A mostly helical surface of nonpolar side chains and exposed glycines, bordered by polar and charged groups, poses a problem of fit: a binder has to cover the greasy parts without leaving nearby polar atoms buried and unpaired. Here that surface belonged to a DinB family protein from Paenibacillus, and the binder was a 71-residue miniprotein that met it with its second and third helices. All structures and outcomes below were computed, and none was measured.

Target sequence: MTPQVGIFYSMVEGNYNRLKSIVQDMQQSELDYKGPDHKYNSTSQLVRHLSYVDLKWVYRIKGEDIPEYLEEKYGPMVDKHNNIPQSRDISLKDLLADYNFVINLLESGTYLIIAGITKQNINQLRKWYSQQQ

Starting binder: GPREYLKLDVDSMSPEELVDLVIDLAPFAQKMDPDVAAKHARKIVKAIEKKDYKSLRKYIKEFIEAAVASQ

Here is the predicted structure of the unmutated complex.
């Protein structure tokens, strides 16, 4: 592994650890909580959406379609009502494992693009939680 | 916004600085036509893998211009 590849890999790992730090102590009810009027996206929906966004970028950069089995598991980008798909009763362990699977698909060059995009999306999640205070 | 990046002297940047810049620019891909963004990204990724820093500088400038045009 070249030094540049090692730096890229550690940035992706850093993003994973930042995501974990935001969500690691959440109970299932917190993961699935959609706000007082049930009109906001839950943390579970957002983490799963983050996984799909990264997966989509992996295949876009490759110039390939997402394999059908991965599209079925992680997709779609939005449901038929143009909302982030519902996500309920998925354990924190499974949500993080599904994200970790996507980062293990990264080829060396795609780490940079994914690292930048994921960092921004994780920062938006952190802002949301700080605003709940 | 992406206009702030127009004034960078990309040609004077070290390879490490160019890589850090790519990471900082990547979020602008989310506001572009996805197919356009992917084509730019593919060129940048290939240049990094080949250690072709002349082409990388050119492709970074092209990406910045495309991001500005997408505002």
């Amino acid at each position: 592994m070249t030094p540049q590849v090692g730096i890229f890999y550690s940035m992706v790992e850093g993003n994973y650890n930042r995501l974990k730090s935001i969500v690691q102590d959440m109970q299932q009810s917190e993961l699935d909580y959609k706000g007082p009027d049930h009109k906001y996206n839950s943390t579970s929906q957002l983490v799963r959406h983050l996984s799909y966004v990264d997966l989509k970028w992996v295949y876009r950069i490759k110039g390939e379609d997402i394999p059908e089995y991965l599209e079925e598991k992680y997709g779609p980008m939005v449901d038929k009502h143009n909302n982030i798909p519902q996500s309920r009763d998925i354990s924190l362990k499974d949500l993080l494992a599904d994200y970790n699977f996507v980062i293990n698909l990264l080829e060396s060059g795609t780490y940079l693009i994914i690292a930048g995009i994921t960092k921004q999306n994780i920062n938006q999640l952190r802002k949301w939680y700080s605003q709940q205070q | 916004g992406p206009r702030e990046y127009l004034k960078l002297d990309v040609d004077s940047m070290s390879p490490e600085e160019l890589v850090d810049l790519v990471i900082d620019l990547a979020p602008f891909a989310q506001k572009m036509d996805p197919d356009v963004a992917a084509k730019h990204a593919r060129k940048i990724v290939k240049a990094i893998e080949k250690k072709d820093y002349k082409s990388l500088r050119k492709y970074i400038k092209e990406f910045i211009e495309a991001a500005v045009a997408s505002q």

In step 1, the V45F/E49S variant was predicted to bind more weakly than the start. On binder helix 3, V45 had rested against target G109 and I113, while E49 only grazed target S108 and G109. The variant could not be placed reliably. Phenylalanine may have been too bulky, but the two changes were not separated.

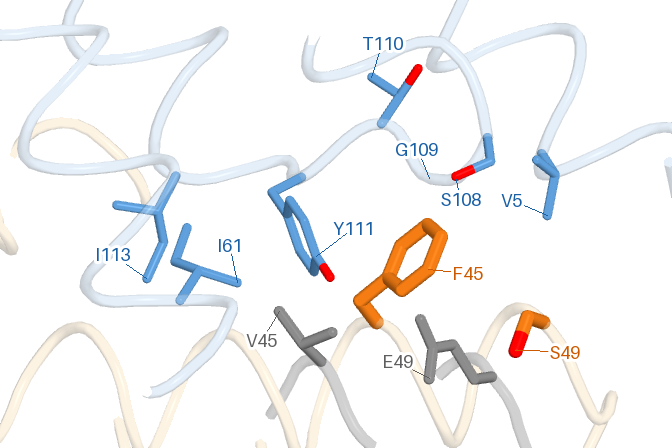
V45F/E49S near target S108, G109 and I113, with old side chains gray, new ones orange and target residues blue. Throughout, dashed lines are the polar contacts of just the one model drawn; a bond that most other predictions lack is treated as absent in the text.

With A37Y in step 2, the modelled complex weakened. The helix 3 alanine had sat against target W57, and the tyrosine variant gave no trustworthy binding arrangement. The spot probably had room for a methyl group but not for another ring.

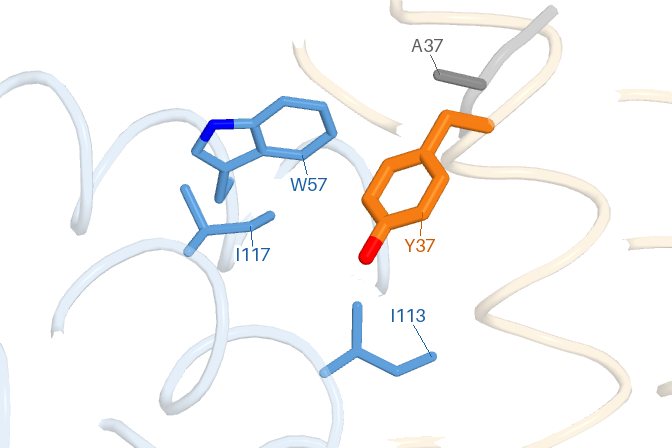
A37Y beside target W57, I113 and I117.

Step 3 tested R42P, which hurt predicted binding. The arginine had reached from helix 3 to hydrogen bond with the backbone of target R60 and I61. The variant's placement was uncertain, but proline cannot donate those bonds and tends to disrupt helices, so either effect could have been responsible.

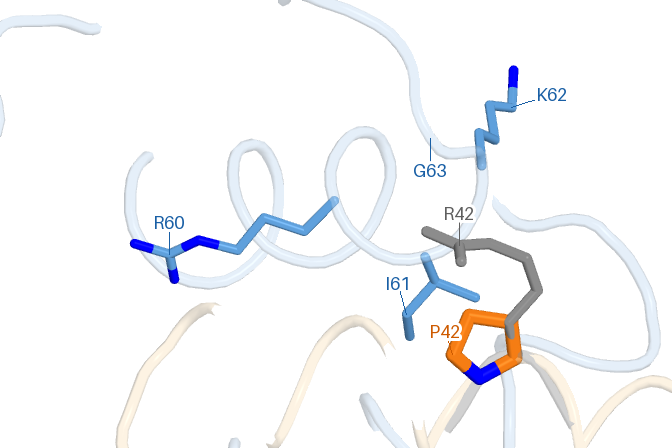
R42P, laid onto the earlier design's pose, near target R60, I61, K62 and G63.

In step 4, Q30F/R42M made the binder looser in the prediction. Q30 on helix 2 had touched target I117 and hydrogen bonded to target N121. No dependable structure emerged for the complex. Both changes removed side-chain hydrogen bond donors, a plausible cost that could not be assigned to either alone.

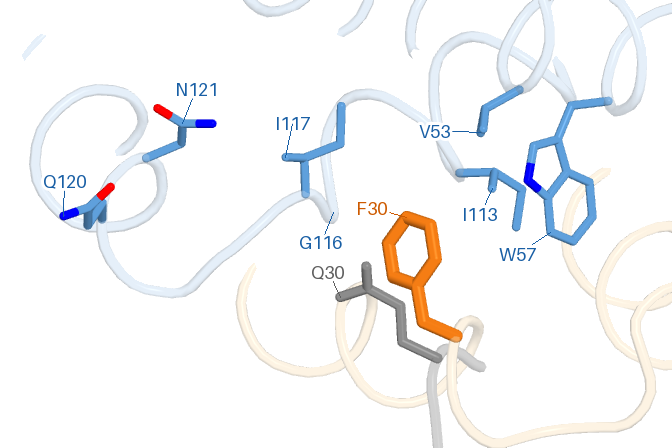
Q30F near target W57, I117, Q120 and N121.

The A38G variant of step 5 was computed to bind about as well as the start, which remained the best design so far. On helix 3, alanine had leaned on target R60, whereas glycine only brushed that area, and binder R42 lost its bond to the target I61 backbone. These contacts apparently mattered little here.

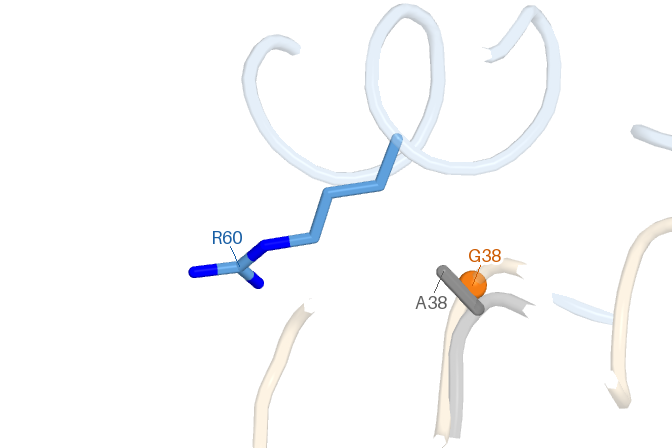
A38G beside target R60.

Owing to I23Y in step 6, the predicted complex strengthened, and the change was kept. The helix 2 isoleucine had contacted target M11 and L112. Tyrosine retained both and extended to target A115, G116 and K119. The broader coverage may have helped, at least within the interface as it then stood.

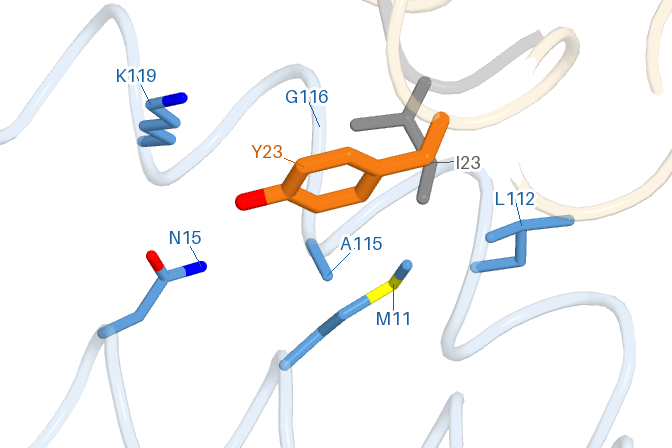
I23Y among target M11, L112, A115, G116 and K119.

Step 7 evaluated E49Y, which hurt computed binding and was dropped. The helix 3 glutamate had lain near the like charge of target E107, so removing it might have been expected to help. Tyrosine found no steady partner on the target, however, and the contacts left the loss unexplained.

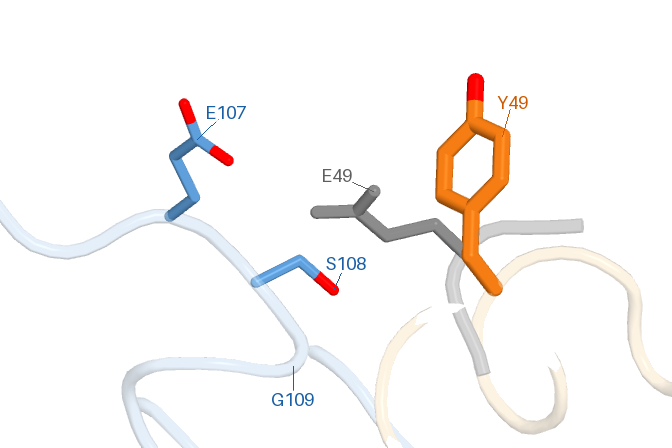
E49Y near target E107, S108 and G109.

In step 8, V45I gave a tighter binder by prediction and was carried forward. Isoleucine kept valine's contacts with target G109 and I113 and added target I61 and T110, suggesting that the extra carbon filled spare room. Nearby, binder R42 settled against target I61, and binder E49 traded its proximity to target E107 for a hydrogen bond with S108.

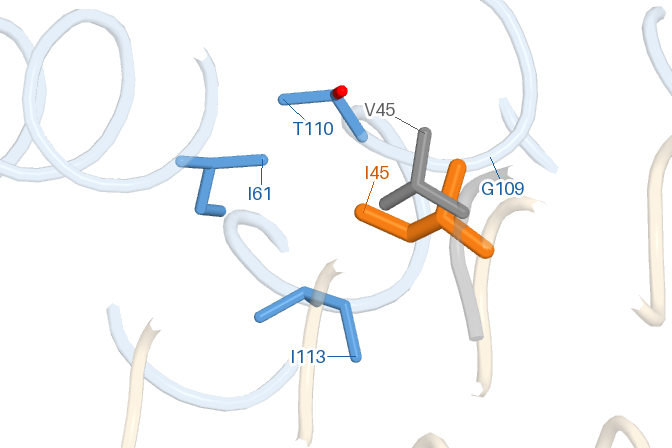
V45I among target I61, G109, T110 and I113.

Step 9 repeated E49Y on this new background, and the variant was a weaker predicted binder than the best design so far. Tyrosine preserved the bond to target S108 and added packing and backbone hydrogen bonds at S108 and G109, while binder V19 lost touch with target F8. The richer local contacts may have come at the expense of fit elsewhere. Glutamate stayed.

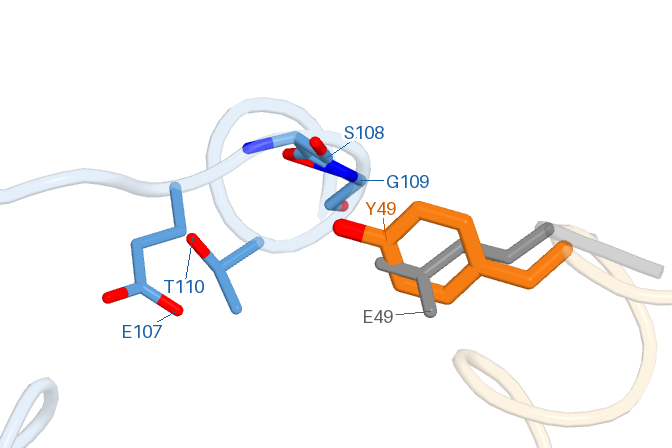
E49Y beside target E107, S108, G109 and T110.

With V19Y/E49D in step 10, the modelled complex strengthened, and both changes were kept. On helix 2, Y19 retained valine's contacts with target F8 and L112 and also lay against target Q4, hydrogen bonding to it. The shorter D49 held the bond to target S108 and added one to the G109 backbone. Elsewhere, binder D24 formed a salt bridge with target K119, and the backbone of binder I48 bonded to target Q4. Either change, or both, could have supplied the gain.

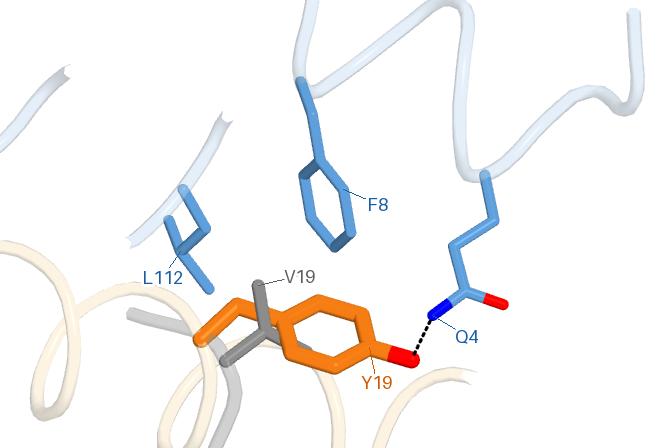
V19Y near target Q4, F8 and L112.

Step 11 tested I48V, which helped predicted binding and was retained. Both versions of this helix 3 residue touched target F8 and made a backbone hydrogen bond to target Q4. Binder Y23 lost its contact with target L112, so the contacts offered no clear reason for the improvement.

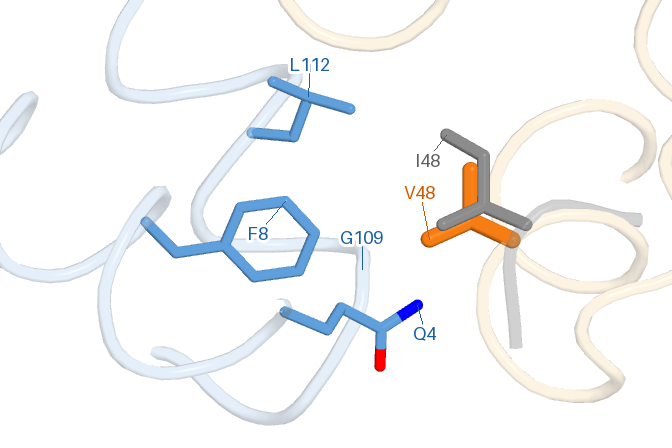
I48V near target Q4, F8, G109 and L112.

In step 12, Y23H/R42I was predicted to loosen binding and was discarded. Histidine still covered target M11, A115 and G116 but lacked tyrosine's contact with target K119 and its hydrogen bond to N15. Isoleucine still touched target I61 but could not replace arginine's bonds to the backbone. The salt bridge from binder D24 also vanished. Lost polar interactions were a plausible cause, though neither change was isolated.

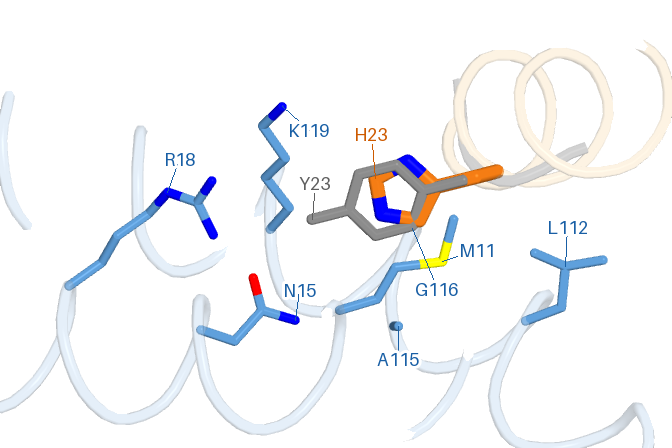
Y23H among target M11, N15, A115, G116 and K119.

The A29L/I44T variant of step 13 was computed to bind more strongly and became the best design so far. On helix 2, leucine kept alanine's contact with target W57 and also reached target I113. Position 44 on binder helix 3 merely skimmed I113 before and after. Better nonpolar filling by leucine was an appealing explanation, but threonine's share remained unknown.

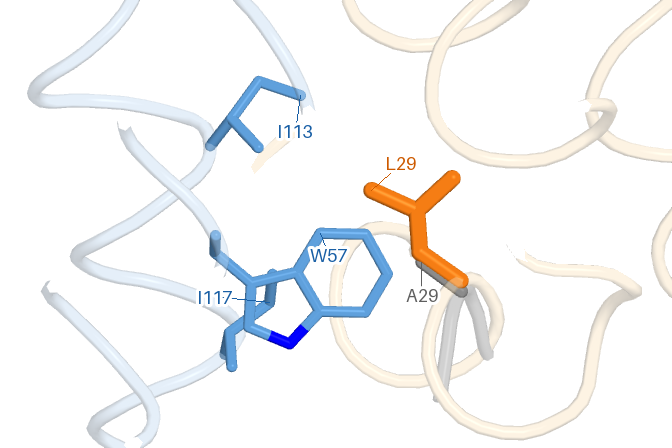
A29L beside target W57, I113 and I117.

Owing to Q30N in step 14, the predicted complex weakened greatly, so glutamine stayed. It had lain along target W57 and I117 while hydrogen bonding to target N121. Asparagine lost that bond and made only glancing contacts. Since both carry an amide, the likely issue was reach: one methylene less compromised both packing and bonding.

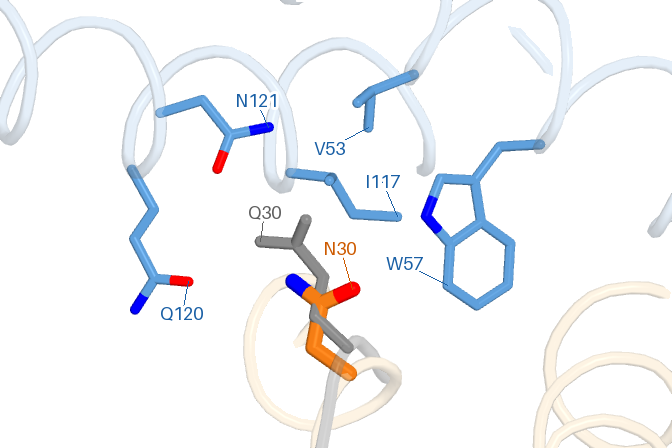
Q30N near target W57, I117, Q120 and N121.

Step 15 evaluated P27A, which hurt modelled binding severely and was rejected. The helix 2 proline had fitted against target G116 and Q120, and alanine kept only Q120. Glycine leaves the target backbone exposed, and the proline ring probably covered it snugly. Proline may also have shaped the binder helix locally.

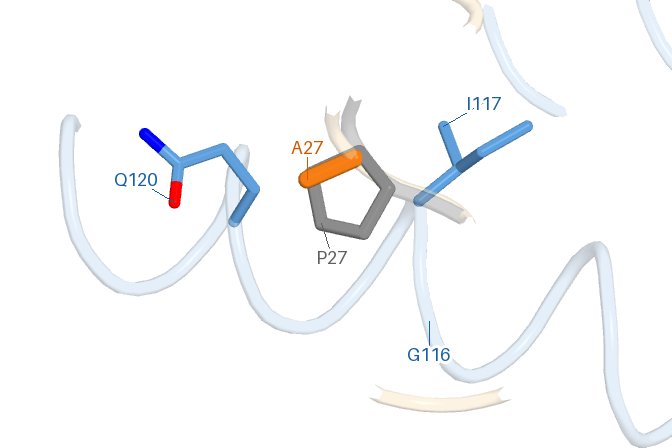
P27A beside target G116, I117 and Q120.

In step 16, Y19F/L29I made the binder looser by computation, and neither change was kept. Without the hydroxyl, binder F19 still met target Q4, F8 and L112 but no longer I7. Binder I29 stayed on target W57 but exchanged I113 for I117. Binder Y53 gained a hydrogen bond to target Q4, apparently too little compensation for whichever change did the harm.

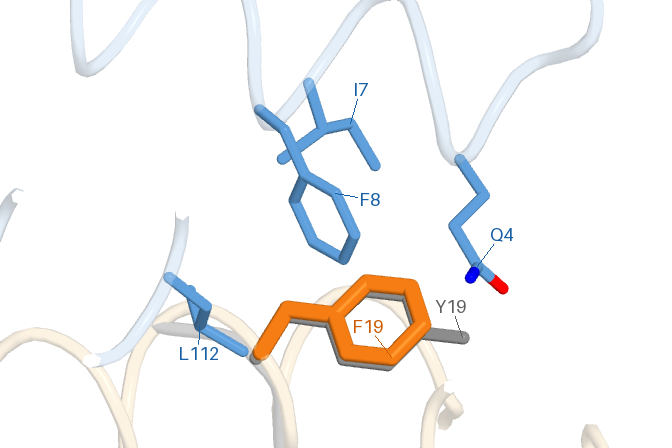
Y19F among target Q4, I7, F8 and L112.

The Y23V variant of step 17 was about level with the best design so far in predicted binding, so tyrosine stayed. Valine gave up target M11, A115, G116 and K119 for L112. Binder V48 also shifted from target G109 to L112, and binder E16 lost target I7. The repacking may have offset the losses, and tyrosine's wide footprint seemed dispensable in this background.

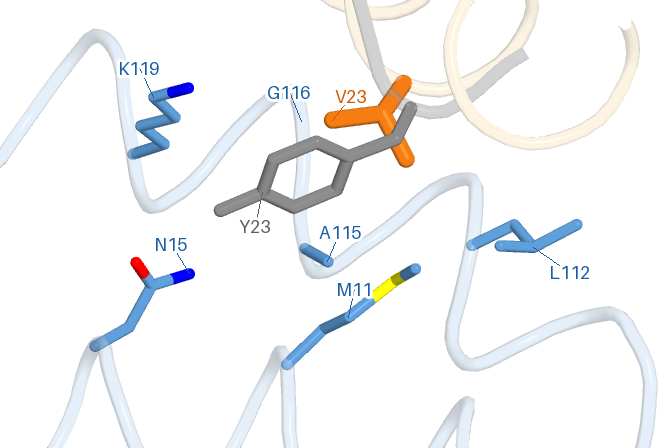
Y23V near target M11, L112, A115, G116 and K119.

The overall best was the design from step 13, which carried V19Y/I23Y/A29L/I44T/V45I/I48V/E49D and was predicted to bind far better than the start.

Final binder: GPREYLKLDVDSMSPEELYDLVYDLAPFLQKMDPDVAAKHARKTIKAVDKKDYKSLRKYIKEFIEAAVASQ

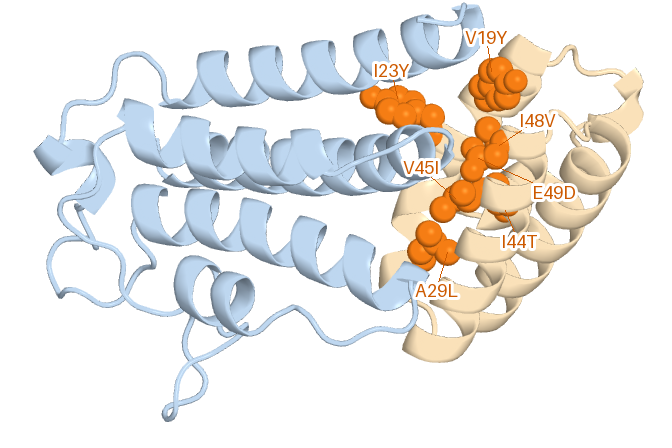
The whole final complex, with the target pale blue, the binder pale orange and side chains that differ from the start as orange spheres.

For this target, the predictions most clearly favored keeping two residues on binder helix 2: proline at 27, against target G116 and Q120, and glutamine at 30, long enough to cross target W57 and I117 and bond to N121. On binder helix 3 they favored carefully sized nonpolar groups, with alanine at 37 against target W57, isoleucine at 45 between target I61 and I113, and valine at 48 by target F8. Binder R42, which bonded to the target backbone, looked worth preserving, since every variant that replaced it fared worse.

Support for binder Y19 over target F8 and L112, binder L29 across target W57 and I113, and binder D49 at the target G109 backbone came from paired changes, as did that for binder T44. Tyrosine at binder position 23 beat isoleucine but was later matched by valine, and position 38 tolerated glycine. The predictions argued against shortening binder residues 27 or 30, placing proline at 42, or putting tyrosine at 37 or 49, and less directly against phenylalanine at 30 or 45.